The target is a DUF2849 domain-containing protein from Alphaproteobacteria.

Target sequence: MALKIITANKVKNGAVVYLSAEKWSERINDSAVSSSEKEEKKLEEKAKKSVETQVVIDPYLIEVIQKNGNIVPTRYRELIRAKGPTTDPKLKKNN

Starting nanobody, numbered sequentially along the chain: QVQLQESGGGLVQAGGSLRLSCAASGTIYEILLMGWYRQAPGKERELVAGIPNRGELYYADSVKSRFTISRDNAKNTVYLQMNSLKPEDTAVYYCAARVLGDGVRQYWGQGTQVTVSS

A model of the two together, with the target as the first chain:
């Protein structure tokens, strides 16, 4: 059974985030990992509530593996998505 | 590098309409999310409407049914149709794009002023 986690974008600043046990983290290694369809549905329900409360948008499951204590996406686009900047580069007065 | 070009802001009377445009150009592998944020004086910046490359469109509750976000993928352009404008919609509106390339980067437009008078 493939391991899966949920990723989304944060409403406030668009940052790439991952669903942990209780909140959203910019660090992929904080992710709650699903190993069954039942666990996937539980994660999806938590993500749906976060959409309803306007914390994140566009949550979806991605496949991962665990390697040397790290969570690593199996798809290249998700791997480089995880390596992007962790904070909004500029929210300055320049608007 | 990606540049965002905004247009369409201005002064309008309450009840009126404006259409904002934002064109993305430059070296683009994949746009993950485009959207419109706004910031009124003394308030936090908020996402008003978002169009992810997958999934459902997003609208803030305060603009739902009045604003419509849309996209022209051939032109990498996002539009915000703003109808039934209210004075509380007065803000600087920023286009934003989350772009996948050598990594993930957030780009912002310069902002365009929308002012709704009574």
């Amino acid at each position: 059974m493939a391991l899966k986690i949920i990723t989304a974008n944060k409403v406030k600043n668009g940052a790439v985030v991952y669903l942990s046990a209780e909140k959203w983290s910019e660090r992929i290694n904080d992710s709650a990992v699903s190993s069954s369809e039942k666990e996937e549905k539980k994660l999806e329900e938590k993500a749906k509530k976060s959409v309803e409360t306007q914390v994140v948008i566009d949550p979806y499951l991605i496949e991962v593996i665990q390697k040397n204590g790290n969570i690593v996406p199996t798809r290249y686009r998700e791997l480089i998505r995880a390596k992007g900047p962790t904070t909004d580069p500029k929210l300055k007065k320049n608007n | 590098q990606v540049q965002l070009q905004e247009s369409g802001g201005g002064l309008v009377q309450a009840g009126g309409s404006l259409r904002l445009s934002c064109a993305a150009s430059g070296t683009i592998y994949e746009i993950l999310l485009m959207g419109w944020y706004r910031q009124a004086p003394g308030k936090e910046r908020e996402l008003v409407a978002g169009i992810p490359n997958r999934g459902e469109l997003y609208y803030a509750d305060s603009v739902k049914s009045r604003f419509t976000i849309s996209r022209d993928n051939a032109k990498n352009t996002v539009y915000l149709q703003m109808n039934s404008l209210k004075p509380e919609d007065t803000a600087v509106y920023y286009c934003a794009a989350r772009v996948l390339g050598d990594g993930v980067r957030q780009y912002w437009g310069q902002g365009t002023q929308v002012t709704v008078s009574s």

Every structure and binding effect described here is computed rather than measured.

## Variant 1: Y58D and V104I

The binder takes Y58D in CDR2 and V104I in CDR3. The starting design has no reliable docking arrangement, so neither old residue has known partners. The pair is disfavored by the calculation. This variant also fails to settle on the target, leaving no contacts to interpret.

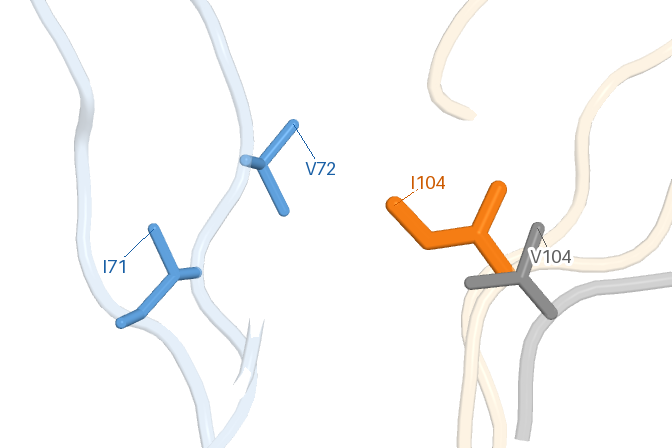
V104I near target I71 and V72, with the old binder laid onto the new pose; old side chains are gray, new ones orange and target residues blue. In every panel, a dashed line is a polar contact in that particular model; the description keeps to bonds found in a majority of the models.

## Variant 2: P52A and V104Q

Again from the unplaced starting design, CDR2 takes P52A and CDR3 takes V104Q. The variant is predicted to strengthen binding greatly and becomes the template. A52 rests against target I57 and D58, while Q104 lies on target A15 and V16 and hydrogen-bonds to the V16 backbone. Removing proline may free CDR2, and glutamine offers an amide that valine lacks, but their contributions cannot be separated.

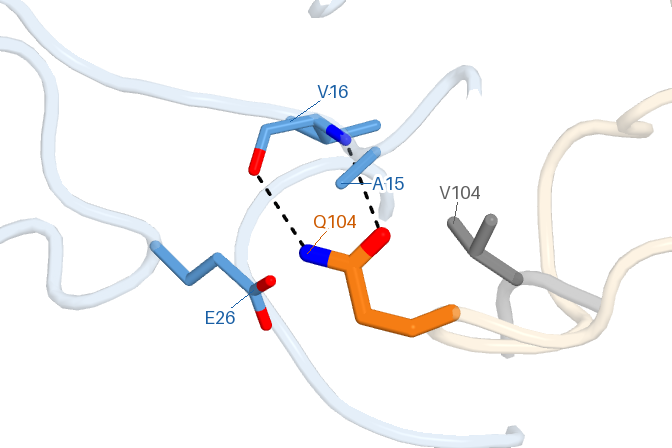
V104Q with target A15, V16 and E26, the old binder laid onto the new pose.

## Variant 3: L33N and G103V

L33N replaces a CDR1 leucine lying against target N9 and I57, and G103V a glycine that grazes target K83, G84 and P85. The result is far inferior by the score. N33 hydrogen-bonds to the backbone of target G14 and V103 meets target V16, R81 and K83, but the binder moves, and its Q104 stops packing on V16. Either edit could be responsible.

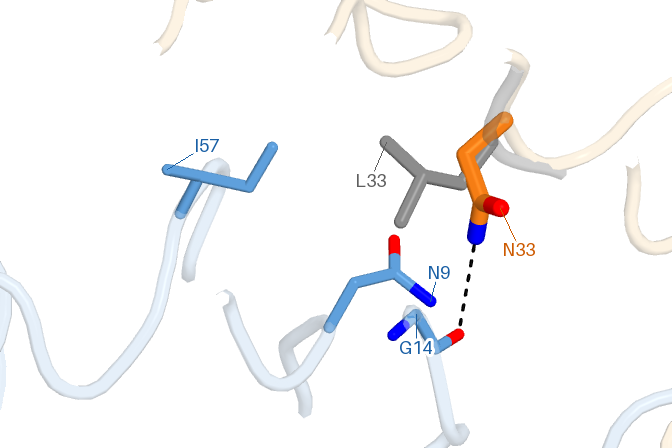
L33N with target N9, G14 and I57.

## Variant 4: L33N and G101L

L33N again removes the leucine on target N9 and I57, now alongside G101L, at a glycine whose backbone pairs with that of target T86. The calculation strongly disfavors this variant, and no dependable pose remains. Two large setbacks sharing L33N suggest that the leucine's nonpolar surface matters, although neither isolates it.

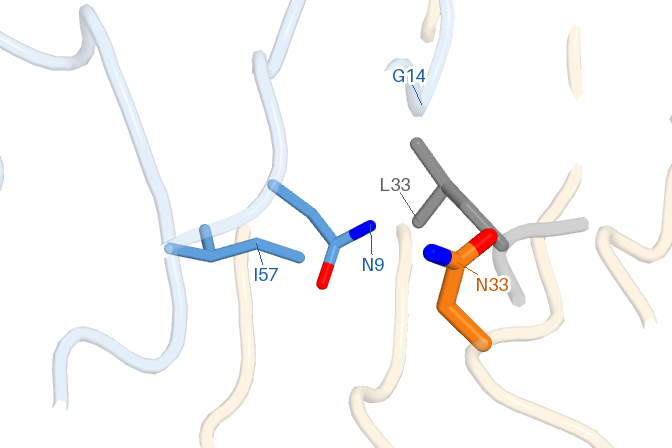
L33N with target N9, G14 and I57.

## Variant 5: N53T

N53T alone changes a CDR2 residue that only brushes target R77. By the score it is about level with the template, which stays. T53 makes only glancing contact with target D58 and R77, and binder E30 stops packing on R77. One loose polar contact seems to replace another.

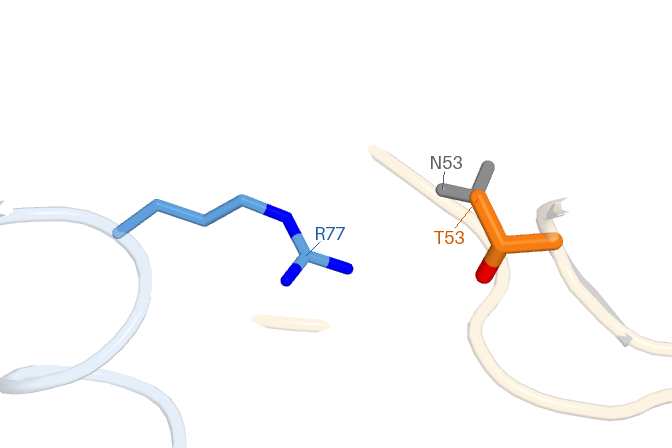
N53T beside target R77.

## Variant 6: N53S and Y58F

N53S revisits the asparagine near target R77, and Y58F removes the hydroxyl from a ring lying on target V11, Q54 and I57. The calculation favors the pair, and both edits enter the template. S53 hydrogen-bonds to R77, while F58 keeps all three partners. Binder Y29 also gains target K92, and binder Y37 bonds to the V11 backbone. The serine's bond and a less polar ring on a largely hydrophobic patch are both plausible contributors.

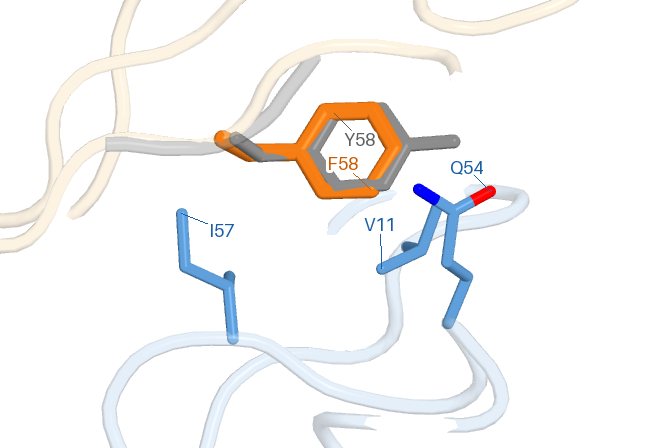
Y58F against target V11, Q54 and I57.

## Variant 7: L32F and G103D

L32F enlarges a leucine resting on target R81, and G103D puts a charge on a glycine skimming target V16, G84 and P85. Together they are predicted to weaken binding. F32 lies on target N9 and V16 instead, and D103 finds no lasting partner. Binder R98 also stops packing on target A15, so the ring may be crowding its neighbors, or the carboxylate may be poorly placed.

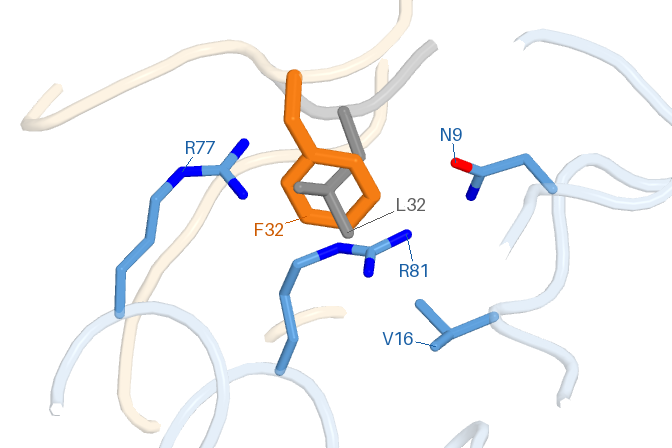
L32F among target N9, V16, R77 and R81.

## Variant 8: G50T and Y59S

G50T adds a side chain at the edge of target I57, and Y59S shortens a residue whose backbone hydrogen-bonds to target Q54. Predicted binding is essentially unchanged, and the template is kept. T50 still only grazes I57, and S59 loses steady contact. New bonds from binder Y37 and E56 to the target backbone may offset the losses.

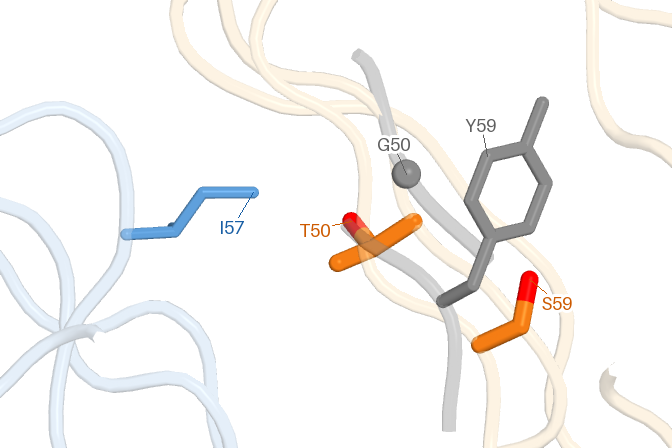
G50T and Y59S, shown with target I57.

## Variant 9: F58L and L100S

F58L replaces the ring on target V11, Q54 and I57, while L100S shrinks a CDR3 leucine nestled against target R77, I80 and R81. This variant is much inferior by the score. L58 loses Q54, and S100 scarcely reaches I80 and R81. Giving up nonpolar surface on two separate patches is the likely cost.

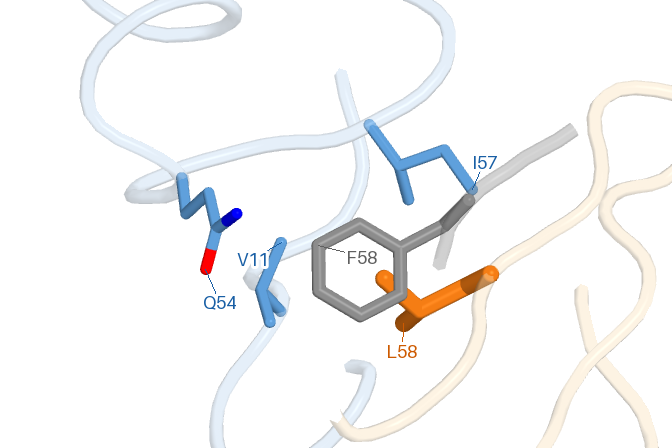
F58L with target V11, Q54 and I57.

## Variant 10: L32P and S53G

L32P changes the leucine on target R81, and S53G removes the hydroxyl bonded to target R77. The calculation disfavors them by a wide margin. P32 hardly meets R81, and G53 has no stable contact. The hold on both arginines loosens, and proline and glycine may also alter the shapes of the loops.

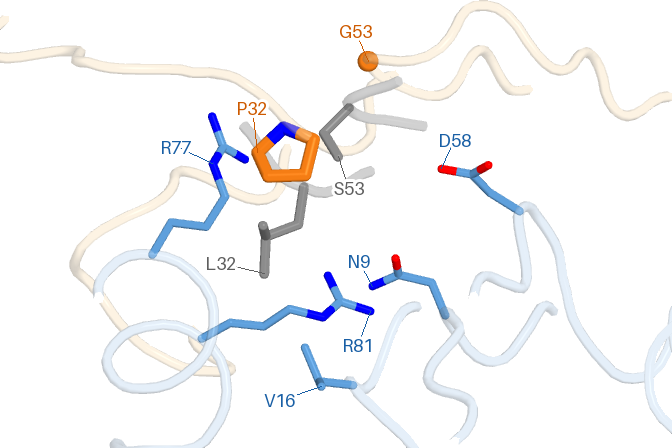
L32P and S53G with target N9, V16, D58, R77 and R81.

## Variant 11: Y29T and L57P

Y29T shortens the CDR1 tyrosine lying on target K92, and L57P changes a CDR2 leucine in light contact with target I57. Weaker binding is predicted. Neither new residue holds on to the target, and binder A52 and R54 stop packing on target I57 and D58, respectively. Threonine probably lacks the reach, while proline may distort CDR2.

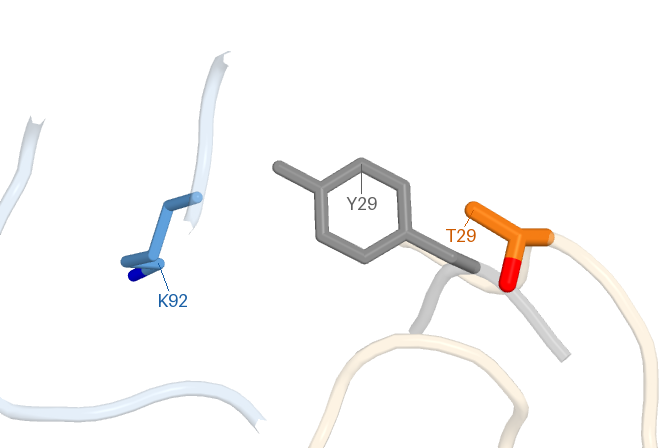
Y29T with target K92.

## Variant 12: S53Y and L100Y

Tyrosines replace both S53, hydrogen-bonded to target R77, and L100, which contacts target R77, I80 and R81. The variant is heavily disfavored by the calculation. Y53 leans on R77 without the hydrogen bond, and Y100 loses R81. Two large rings may be more than the space around R77 can take.

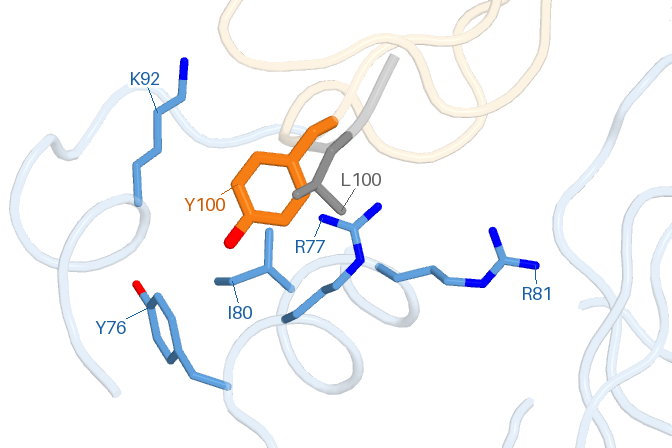
L100Y with target Y76, R77, I80, R81 and K92.

## Variant 13: L33F and F58L

L33F puts a ring in place of the leucine on target N9 and I57, and F58L does the reverse over target V11, Q54 and I57. By the score, the exchange is far inferior. F33 trades N9 for target G14, while L58 keeps all three partners. These contacts hardly explain so large a drop, though shape may matter beyond hydrophobicity.

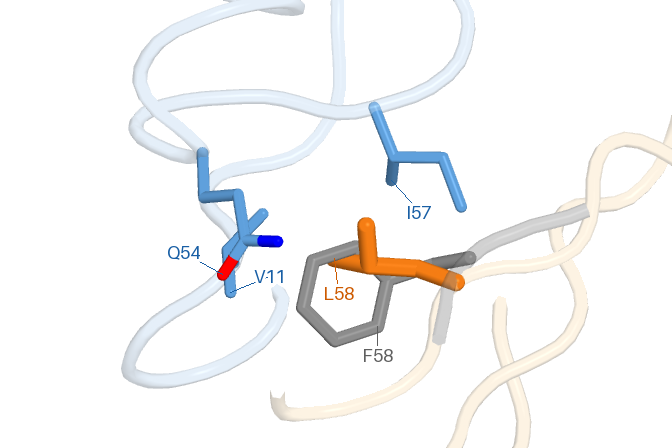
F58L against target V11, Q54 and I57.

## Variant 14: D102E

D102E lengthens a CDR3 aspartate that sits against target P85. This single edit is predicted to strengthen binding and is carried forward. E102 itself only grazes P85, but binder Q104 regains its packing on target A15 and V16 and its bond to the V16 backbone. The benefit is therefore probably indirect, through how the loop settles.

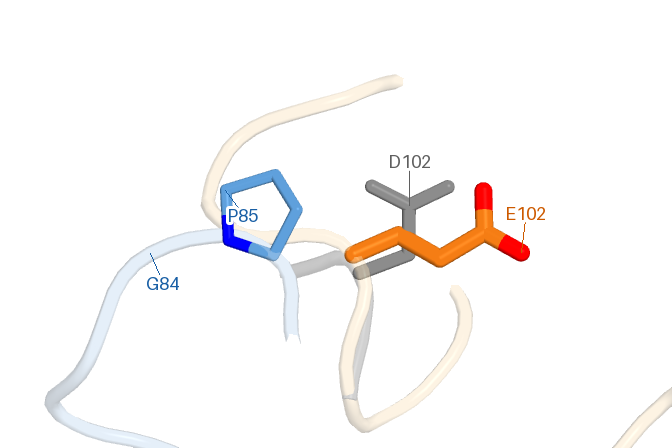
D102E beside target G84 and P85.

## Variant 15: Y59N and Q104I

Y59N changes the residue whose backbone bonds to target Q54, and Q104I replaces the glutamine that lies on target A15 and V16 and bonds to the V16 backbone. The calculation strongly disfavors the combination. N59 keeps its bond, but I104 moves to target I80 and R81 as the binder shifts, and binder L100 loses R81. The missing amide at 104 is the likelier cause.

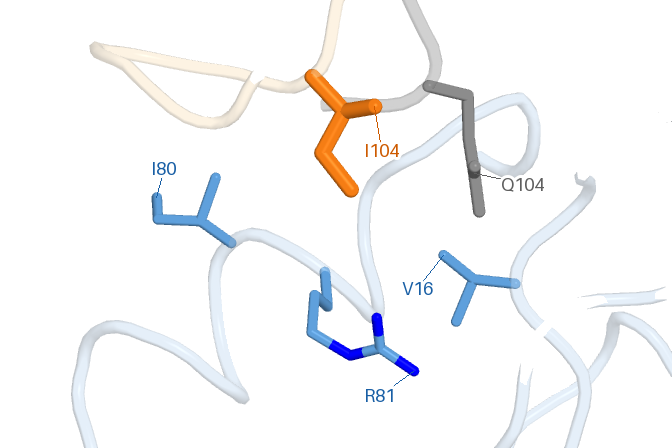
Q104I with target V16, I80 and R81, the old binder laid onto the new pose.

## Variant 16: F58Y and Q104V

F58Y restores the hydroxyl over target V11, Q54 and I57, and Q104V returns valine to the site on target A15 and V16. Binding is predicted to weaken sharply. Y58 keeps its partners, but the binder is displaced again, with V104 pairing its backbone with that of target T86. Both edits undo earlier changes, though the repeated shift points toward glutamine helping to position CDR3.

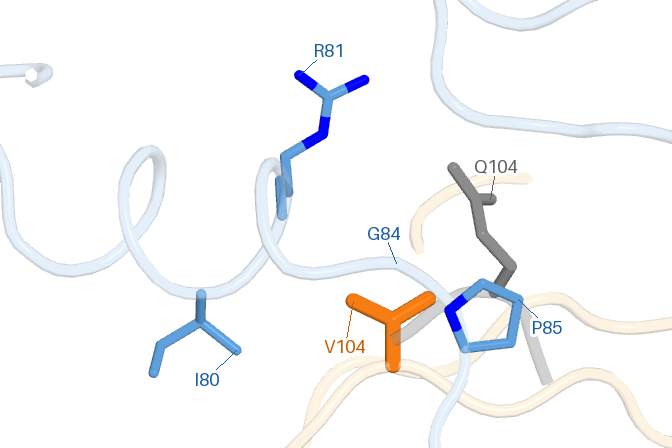
Q104V with target I80, R81, G84 and P85, the old binder laid onto the new pose.

## Variant 17: G26A and R98G

G26A alters a glycine just touching target N94. R98G removes a CDR3 arginine that rests on target G14 and A15 and hydrogen-bonds to the backbone of N13 and G14. The variant is vastly inferior by the score and has no trustworthy pose. Losing the arginine's bonds, with added flexibility in CDR3, seems more likely to be responsible than the peripheral alanine.

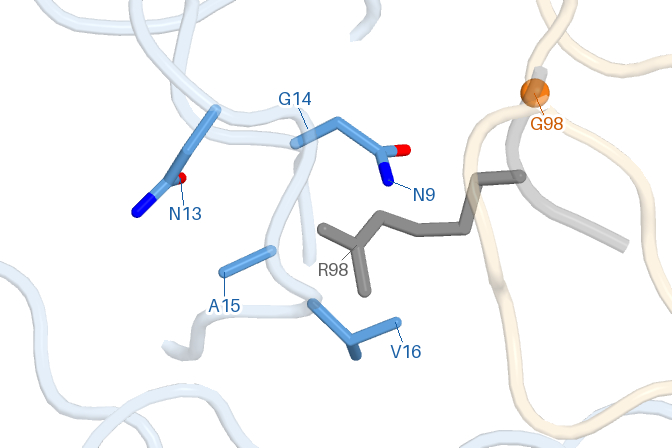
R98G with target N9, N13, G14, A15 and V16.

## Variant 18: L32N and G103V

L32N changes a leucine now only loosely touching target N9, V16, R77 and R81, and G103V fills out the glycine beside target K83, G84 and P85. The pair is favored by the calculation and becomes the template. N32 hydrogen-bonds to N9 and R81, V103 packs against K83 and G84, and binder Y29 moves onto target Y76, R77 and I80. An amide appears to suit this polar spot, though the credit cannot be divided. G103V is evidently tolerated here, which casts further suspicion on L33N in variant 3.

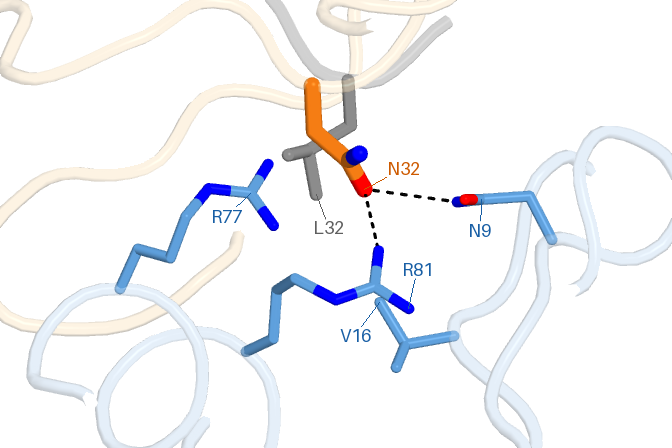
L32N among target N9, V16, R77 and R81.

## What the target asks of a binder

The best design is variant 18, far superior to the start by the score and with a confidently predicted interface. It carries L32N, P52A, N53S, Y58F, D102E, G103V and Q104 in place of the original valine.

Final sequence: QVQLQESGGGLVQAGGSLRLSCAASGTIYEINLMGWYRQAPGKERELVAGIASRGELFYADSVKSRFTISRDNAKNTVYLQMNSLKPEDTAVYYCAARVLGEVQRQYWGQGTQVTVSS

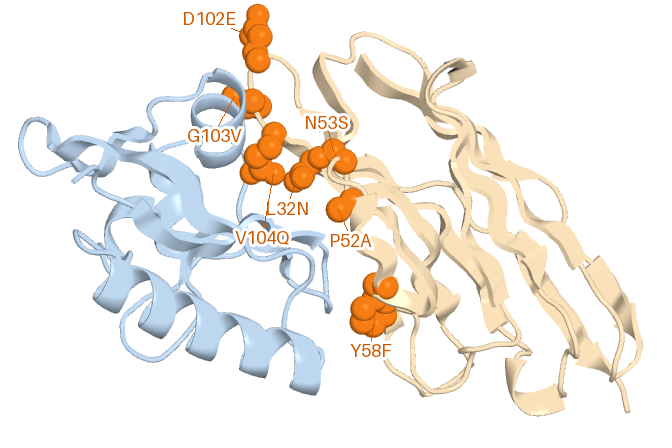
The final complex, with the target pale blue, the binder pale orange and side chains that differ from the start as orange spheres.

The predictions favor well-fitted nonpolar side chains on two patches. Binder L33 and F58 flank target I57, with F58 and framework L47 covering V11. On the helix, binder Y29 and L100 lie against target I80 and its neighbors.

Around these patches, they favor polar groups with definite partners. Compact N32 and S53 bond to target R81 and R77, while binder E30 and R54 form salt bridges with target R77 and D58. Binder R98 and Y37 bond to the target backbone between V11 and G14. In CDR3, glutamate is preferred to aspartate at 102, valine fits at 103, and Q104 ends up against target V16 and R81, bonding to the backbone of I80, K83 and P85.

The calculations disfavor variants that replace L33 or L100, put leucine at 58, place a ring or proline at 32, make 104 a branched hydrophobic residue or remove R98. These changes were all tried in pairs, so each individual preference remains an inference.